Researcher: The site on this bacterial SH3b domain-containing protein mixes acidic side chains with aromatic rings and a few basic groups. A binder has to cover that surface without burying polar groups unpaired. The starting point is a 63-residue minibinder with two helices and a terminal loop.

Target: MLLGPVFASMASVGKENVNVRSAPSLKAEVLFQIRFGYPVEVEKTEGAWVQIKDWDNKTGWVYRSLINDKVQTALVIPELVNIRRGPGLKHEVVNQAESGEVYKIFEEKDGWVKIGYYLENEVIGWVRSDMVWGNESRPDHTAGK

Starting binder: MSESERRRRARYARIARRAGRAIRLAVRLEYPGASRRERHEIVYELVKEFAKKHGIPLPFFFQ

Modeller: All structures and binding effects here come from computational prediction, not laboratory measurement. Each trial alters the parent, meaning the best design so far. Mutated residues are always the binder's, and the partners they touch are the target's.

Researcher: On the first helix, R17 lies against Y117 and forms a salt bridge with E120. On the second, R39 pairs with E79. How do R17->G and R39->H alter recognition of the target?

Modeller: Predicted recognition worsens sharply, and no reliable pose emerges. Lost charge pairs or a helix destabilised by glycine could be responsible.

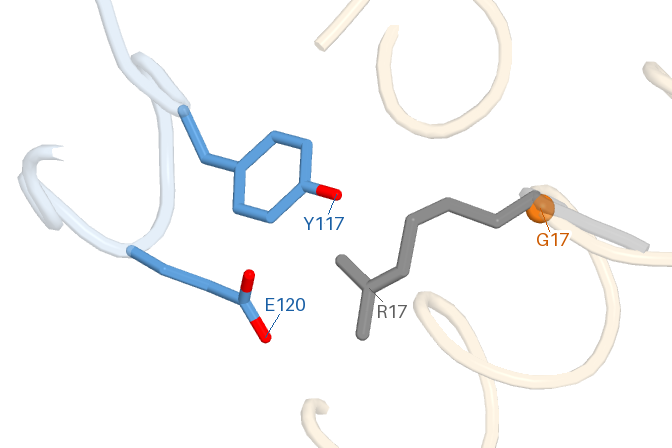
R17->G, overlaid on the parent's pose, with the old side chain gray, the new residue orange and target Y117 and E120 blue. The close-ups each come from a single predicted structure, whose polar contacts are dashed; the text counts only contacts that most of the models share.

Researcher: Would R17->I with K48->S bind better or worse? K48, on the second helix, only grazes N17 and Q33.

Modeller: Much worse, by prediction, with no dependable pose. Isoleucine offers a nonpolar surface but cannot pair with E120, which may matter.

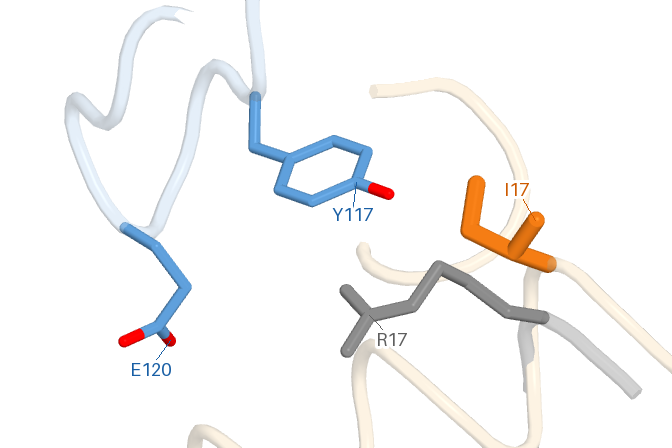
R17->I beside target Y117 and E120.

Researcher: R36, on the second helix, contacts W55 and I77 and hydrogen-bonds to the I77 backbone. Q63 ends the loop against Y117. Do R36->K and Q63->D reduce the hold?

Modeller: Yes, the modelled hold is reduced. The pose is uncertain, so contacts cannot explain it, though aspartate may suit this acidic region poorly.

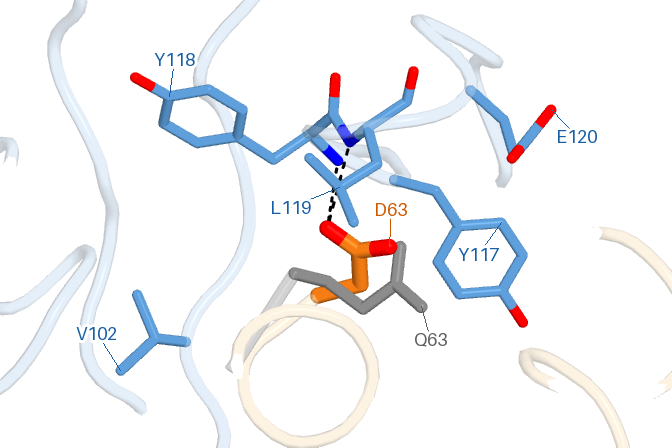
Q63->D near target Y117, Y118 and E120.

Researcher: Y44, on the second helix, hydrogen-bonds to N17 and rests on R35. With Y44->F and R36->S, is binding tightened or loosened?

Modeller: Seemingly neither in the prediction, so the parent stays. F44 still rests on R35, while S36 only brushes W55. The lost hydrogen bonds appear dispensable, unless the two mutations offset each other.

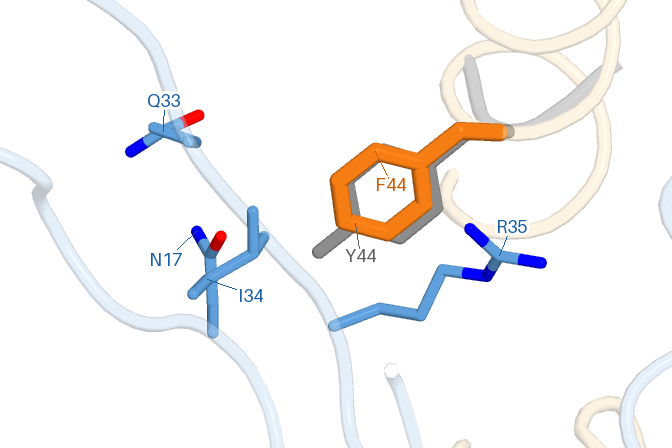
Y44->F with target N17, Q33 and R35.

Researcher: Is Y44->W with Q63->F worth pursuing, given the existing contacts with N17, R35 and Y117?

Modeller: Yes, it is predicted to bind far better and becomes the parent. W44 lies on R35, and F63 reaches E101 as well as Y117. The binder's F62 shifts from R35 to the target's F36 and G37, and its R24 comes near the like-charged R35. Broader aromatic packing may help, but neither mutation can take sole credit.

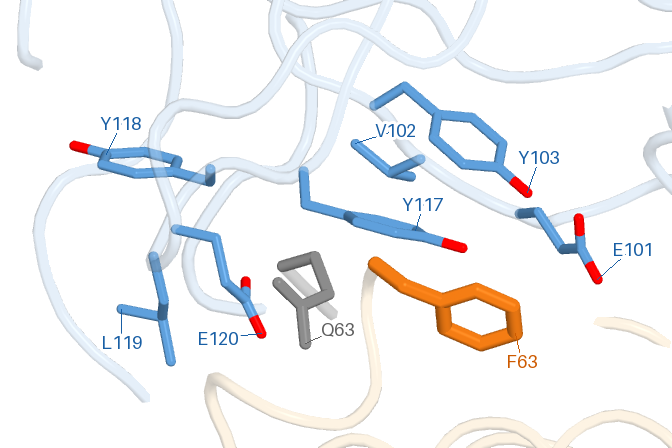
Q63->F among target E101, Y103 and Y117.

Researcher: F62 now touches F36, G37, V102 and Y118. Do F62->N and the reversion F63->Q make a better binder?

Modeller: Yes, they are predicted to, and this becomes the parent, keeping W44. N62 lies against R35 and hydrogen-bonds to it and to the F36 backbone, while Q63 touches Y117. These directed bonds plausibly outweigh the lost aromatic packing.

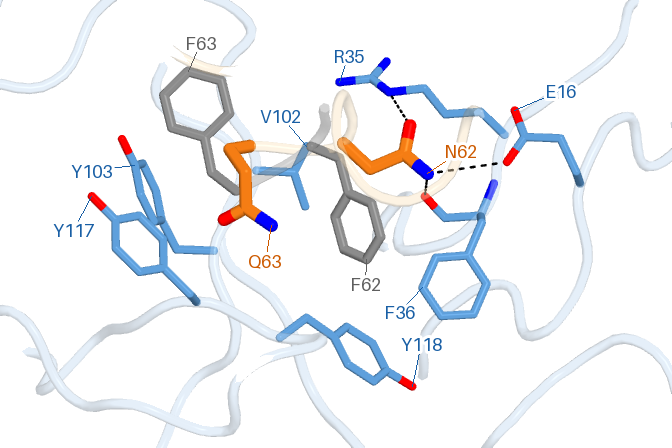
F62->N and F63->Q with target R35, F36 and Y117.

Researcher: A10, on the first helix, has no lasting contact, whereas N62 bonds to R35 and F36. How do A10->R and N62->F alter recognition?

Modeller: Computed recognition worsens greatly. R10 finds no steady partner, and F62 touches F36 without the hydrogen bonds. Their loss is the likelier cause, although an indirect effect of R10 is possible.

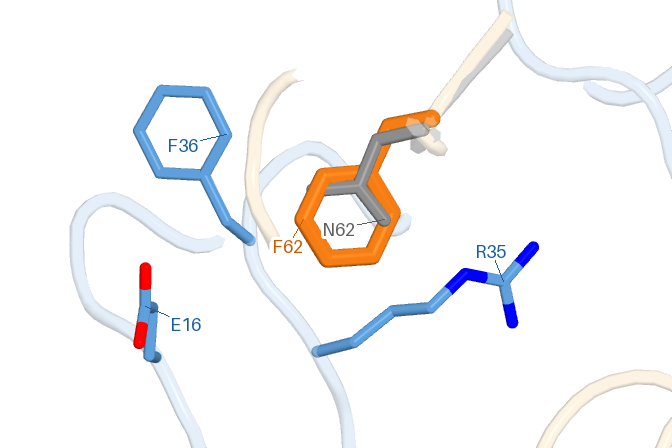
N62->F beside target E16, R35 and F36.

Researcher: Suppose I order N62->R with R9->I, where first-helix R9 just skims L119. Is binding better or worse?

Modeller: Worse; expected binding drops steeply. I9 makes no steady contact, R62 only grazes R35 and the stretch from G100 to Y103, and the binder's R21 loses E101. A long cation probably fits badly beside the target's R35.

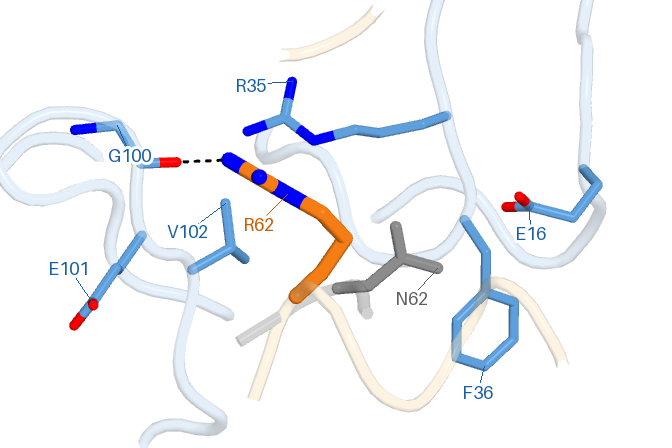
N62->R near target R35, F36 and E101.

Researcher: R21, on the first helix, pairs with E98 and E101 and bonds to the Q96 backbone. R17 still meets Y117 and E120. Do R17->L and R21->K weaken the hold?

Modeller: Yes, the predicted hold is much weaker. L17 scarcely reaches Y103 and Y117. K21 keeps the Q96 bond and E101 salt bridge but loses E98. Each position gives up an acidic partner, so both may contribute.

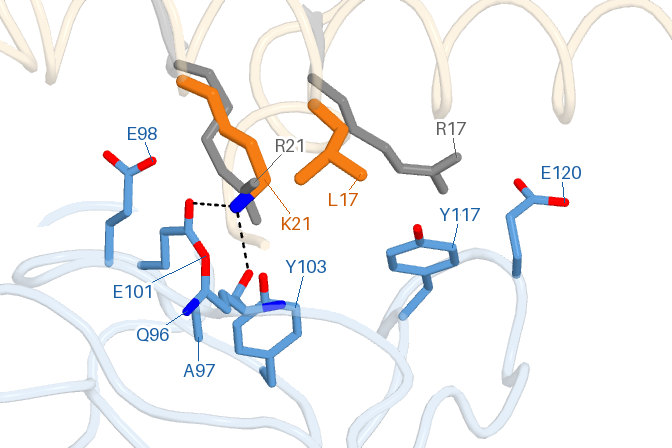
R21->K and R17->L with target Q96, E98, E101, Y117 and E120.

Researcher: With N62->F and Q63->Y replacing the amides against R35, F36 and Y117, is binding tightened or loosened?

Modeller: Greatly loosened, by the look of the prediction. Both rings pack widely, F62 around F36 and V102, and Y63 against E101, Y103 and Y117, with backbone bonds to V102 and Y118. Losing N62's bonds may outweigh this, but the contacts hardly explain so large a drop, since the similar F62 and F63 pair fared well.

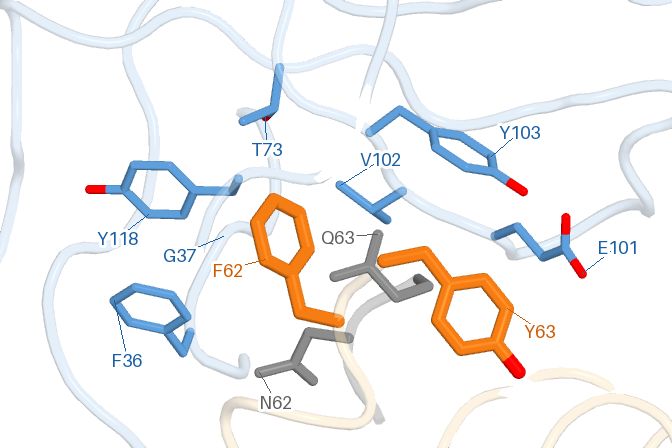
Q63->Y and N62->F among target F36, E101, V102, Y103 and Y118.

Researcher: R37, on the second helix, forms salt bridges with D54 and D56 and lies along W55 and K58. Is R37->F with N62->V worth pursuing?

Modeller: No, it is modelled to bind far worse. F37 touches W55 and D56, and V62 touches F36, V102 and Y118. Nonpolar contact apparently fails to replace the salt bridges and hydrogen bonds.

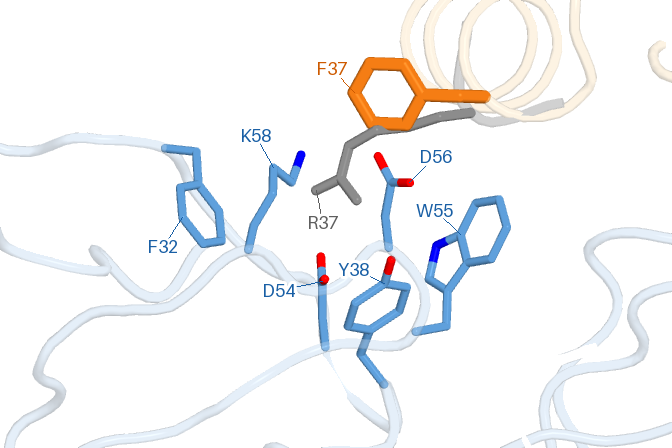
R37->F beside target D54, W55, D56 and K58.

Researcher: Do R37->H at that aspartate pair and Q63->W beside Y117 make a better binder?

Modeller: No, a much worse one in the prediction. H37 retains only K58. W63 moves to G100 and bonds to R35 through its backbone, and the binder's H40 loses its bond to S99. Histidine is probably too short and too weakly charged for the aspartates.

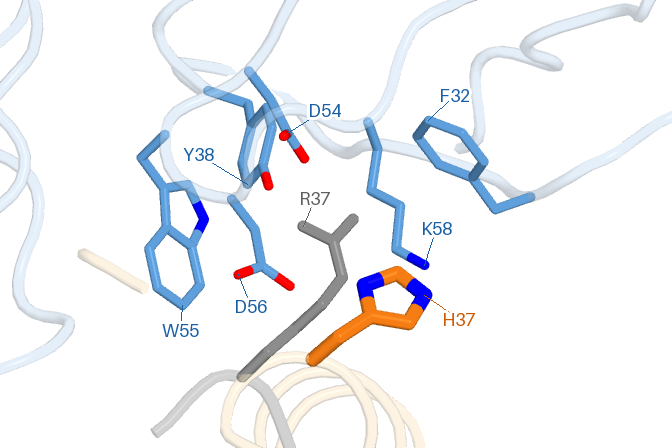
R37->H with target D54, W55, D56 and K58.

Researcher: How does recognition change with R37->N and K48->S, given that K48 now merely brushes N17?

Modeller: Predicted recognition is far poorer, with no trustworthy pose. Losing R37's salt bridges is a reasonable suspect, but K48->S also appeared in an earlier variant with an uncertain pose.

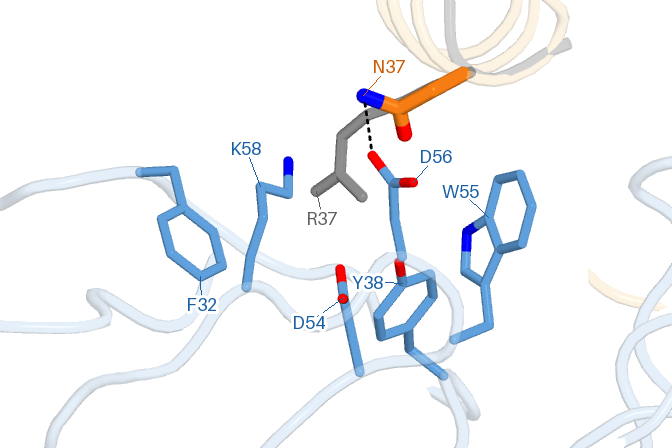
R37->N near target D54, W55 and D56.

Researcher: R37->K keeps the charge facing D54 and D56, and N62->S keeps a polar group by R35 and F36. Better or worse?

Modeller: Much worse, as computed. K37 pairs with D56 but not D54, and sits near the positive K58. S62 keeps the F36 backbone bond but loses R35. Arginine and asparagine may each bridge partners that these substitutes cannot span.

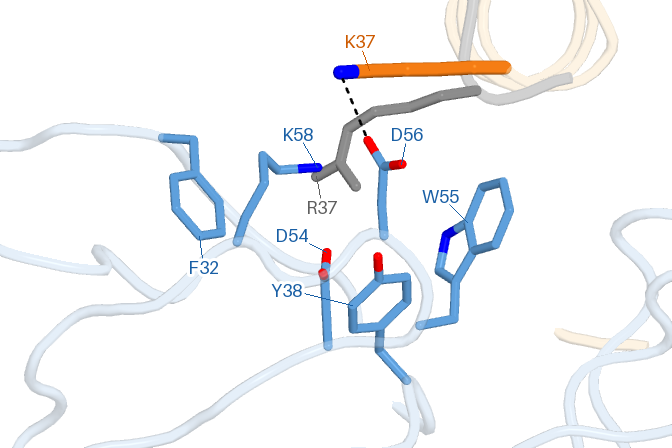
R37->K among target D54, W55, D56 and K58.

Researcher: R24, on the first helix, pairs with E101 but lies close to R35. Do R24->K and Q63->I, at the Y117 contact, reduce the hold?

Modeller: No, the predicted hold is about the same, and the parent stays. K24 pairs with E98 and E101, while the binder's R28 loses its salt bridge to E98. I63 trades Y117 for a backbone bond to R35. Gains and losses may cancel.

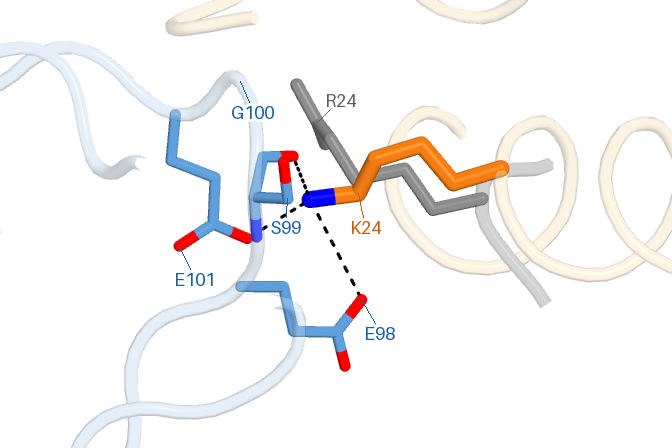
R24->K beside target E98 and E101.

Researcher: R17 and Q63 both touch Y117, and R17 also pairs with E120. Do R17->Q and Q63->W tighten or loosen binding?

Modeller: They loosen modelled binding substantially. Q17 hydrogen-bonds to Y117 but has no salt bridge. W63 settles on R35, S99 and G100, and the binder's R21 packs less against E98 and E101. Either the missing charge or the bulky ring could be responsible.

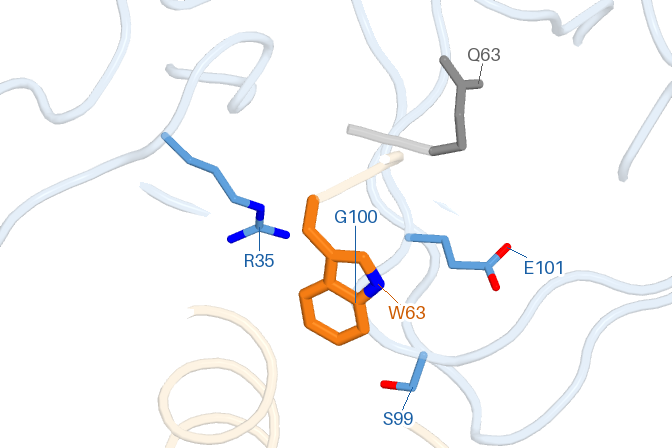
Q63->W with target R35, S99, G100 and E101, the parent overlaid on the new pose.

Researcher: R36 touches W55 and bonds to the backbones of I77 and G144. Is R36->P with Q63->W worth pursuing?

Modeller: No, predicted binding is far worse. P36 keeps only W55, and W63 leaves Y117 for R35. Serine at 36 was tolerated in an earlier pairing, so helix distortion by proline, or the tryptophan, seems likelier than lost bonds alone.

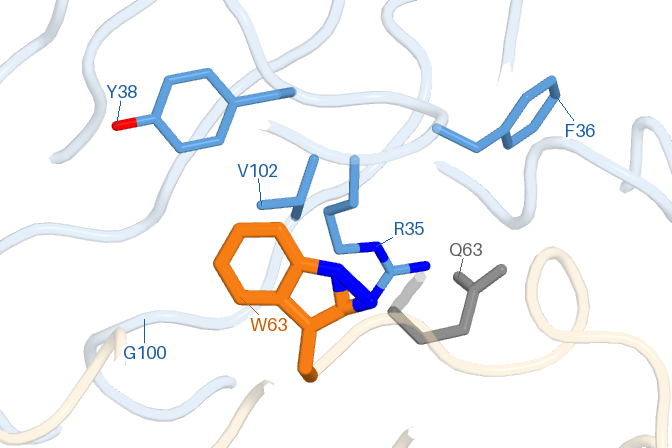
Q63->W near target R35, F36 and G100, the parent overlaid on the new pose.

Researcher: Which design comes out best overall?

Modeller: The one from the sixth trial, which differs from the start by Y44->W and F62->N. It is predicted to bind far better than the starting binder, with a confidently modelled interface.

Final binder: MSESERRRRARYARIARRAGRAIRLAVRLEYPGASRRERHEIVWELVKEFAKKHGIPLPFFNQ

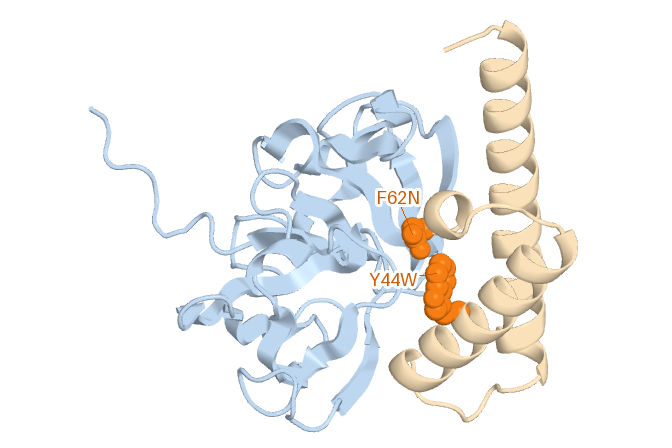
The final complex, with the target pale blue, the binder pale orange and side chains that differ from the start as orange spheres.

Researcher: What does this target want from a binder?

Modeller: The predictions favor arginines facing its acidic patches: binder R17 at E120, R21 at E98 and E101, and R37 across D54 and D56. Binder R24 and R28 add salt bridges, with lysine apparently acceptable at 24, and H40, never varied, fits against W55, S99 and G100. Around the target's R35, they favor tryptophan at 44 for packing and asparagine at 62 for hydrogen bonds. Position 63 seems to accept glutamine or isoleucine, and phenylalanine in one setting.

They disfavor replacing R17, R37 or N62, even conservatively at the latter two, and also proline at 36 and tryptophan at 63. Since every trial paired two mutations, these single-position preferences remain inferences. Broadly, well-matched charges and hydrogen bonds appear to serve predicted binding better than extra contact alone.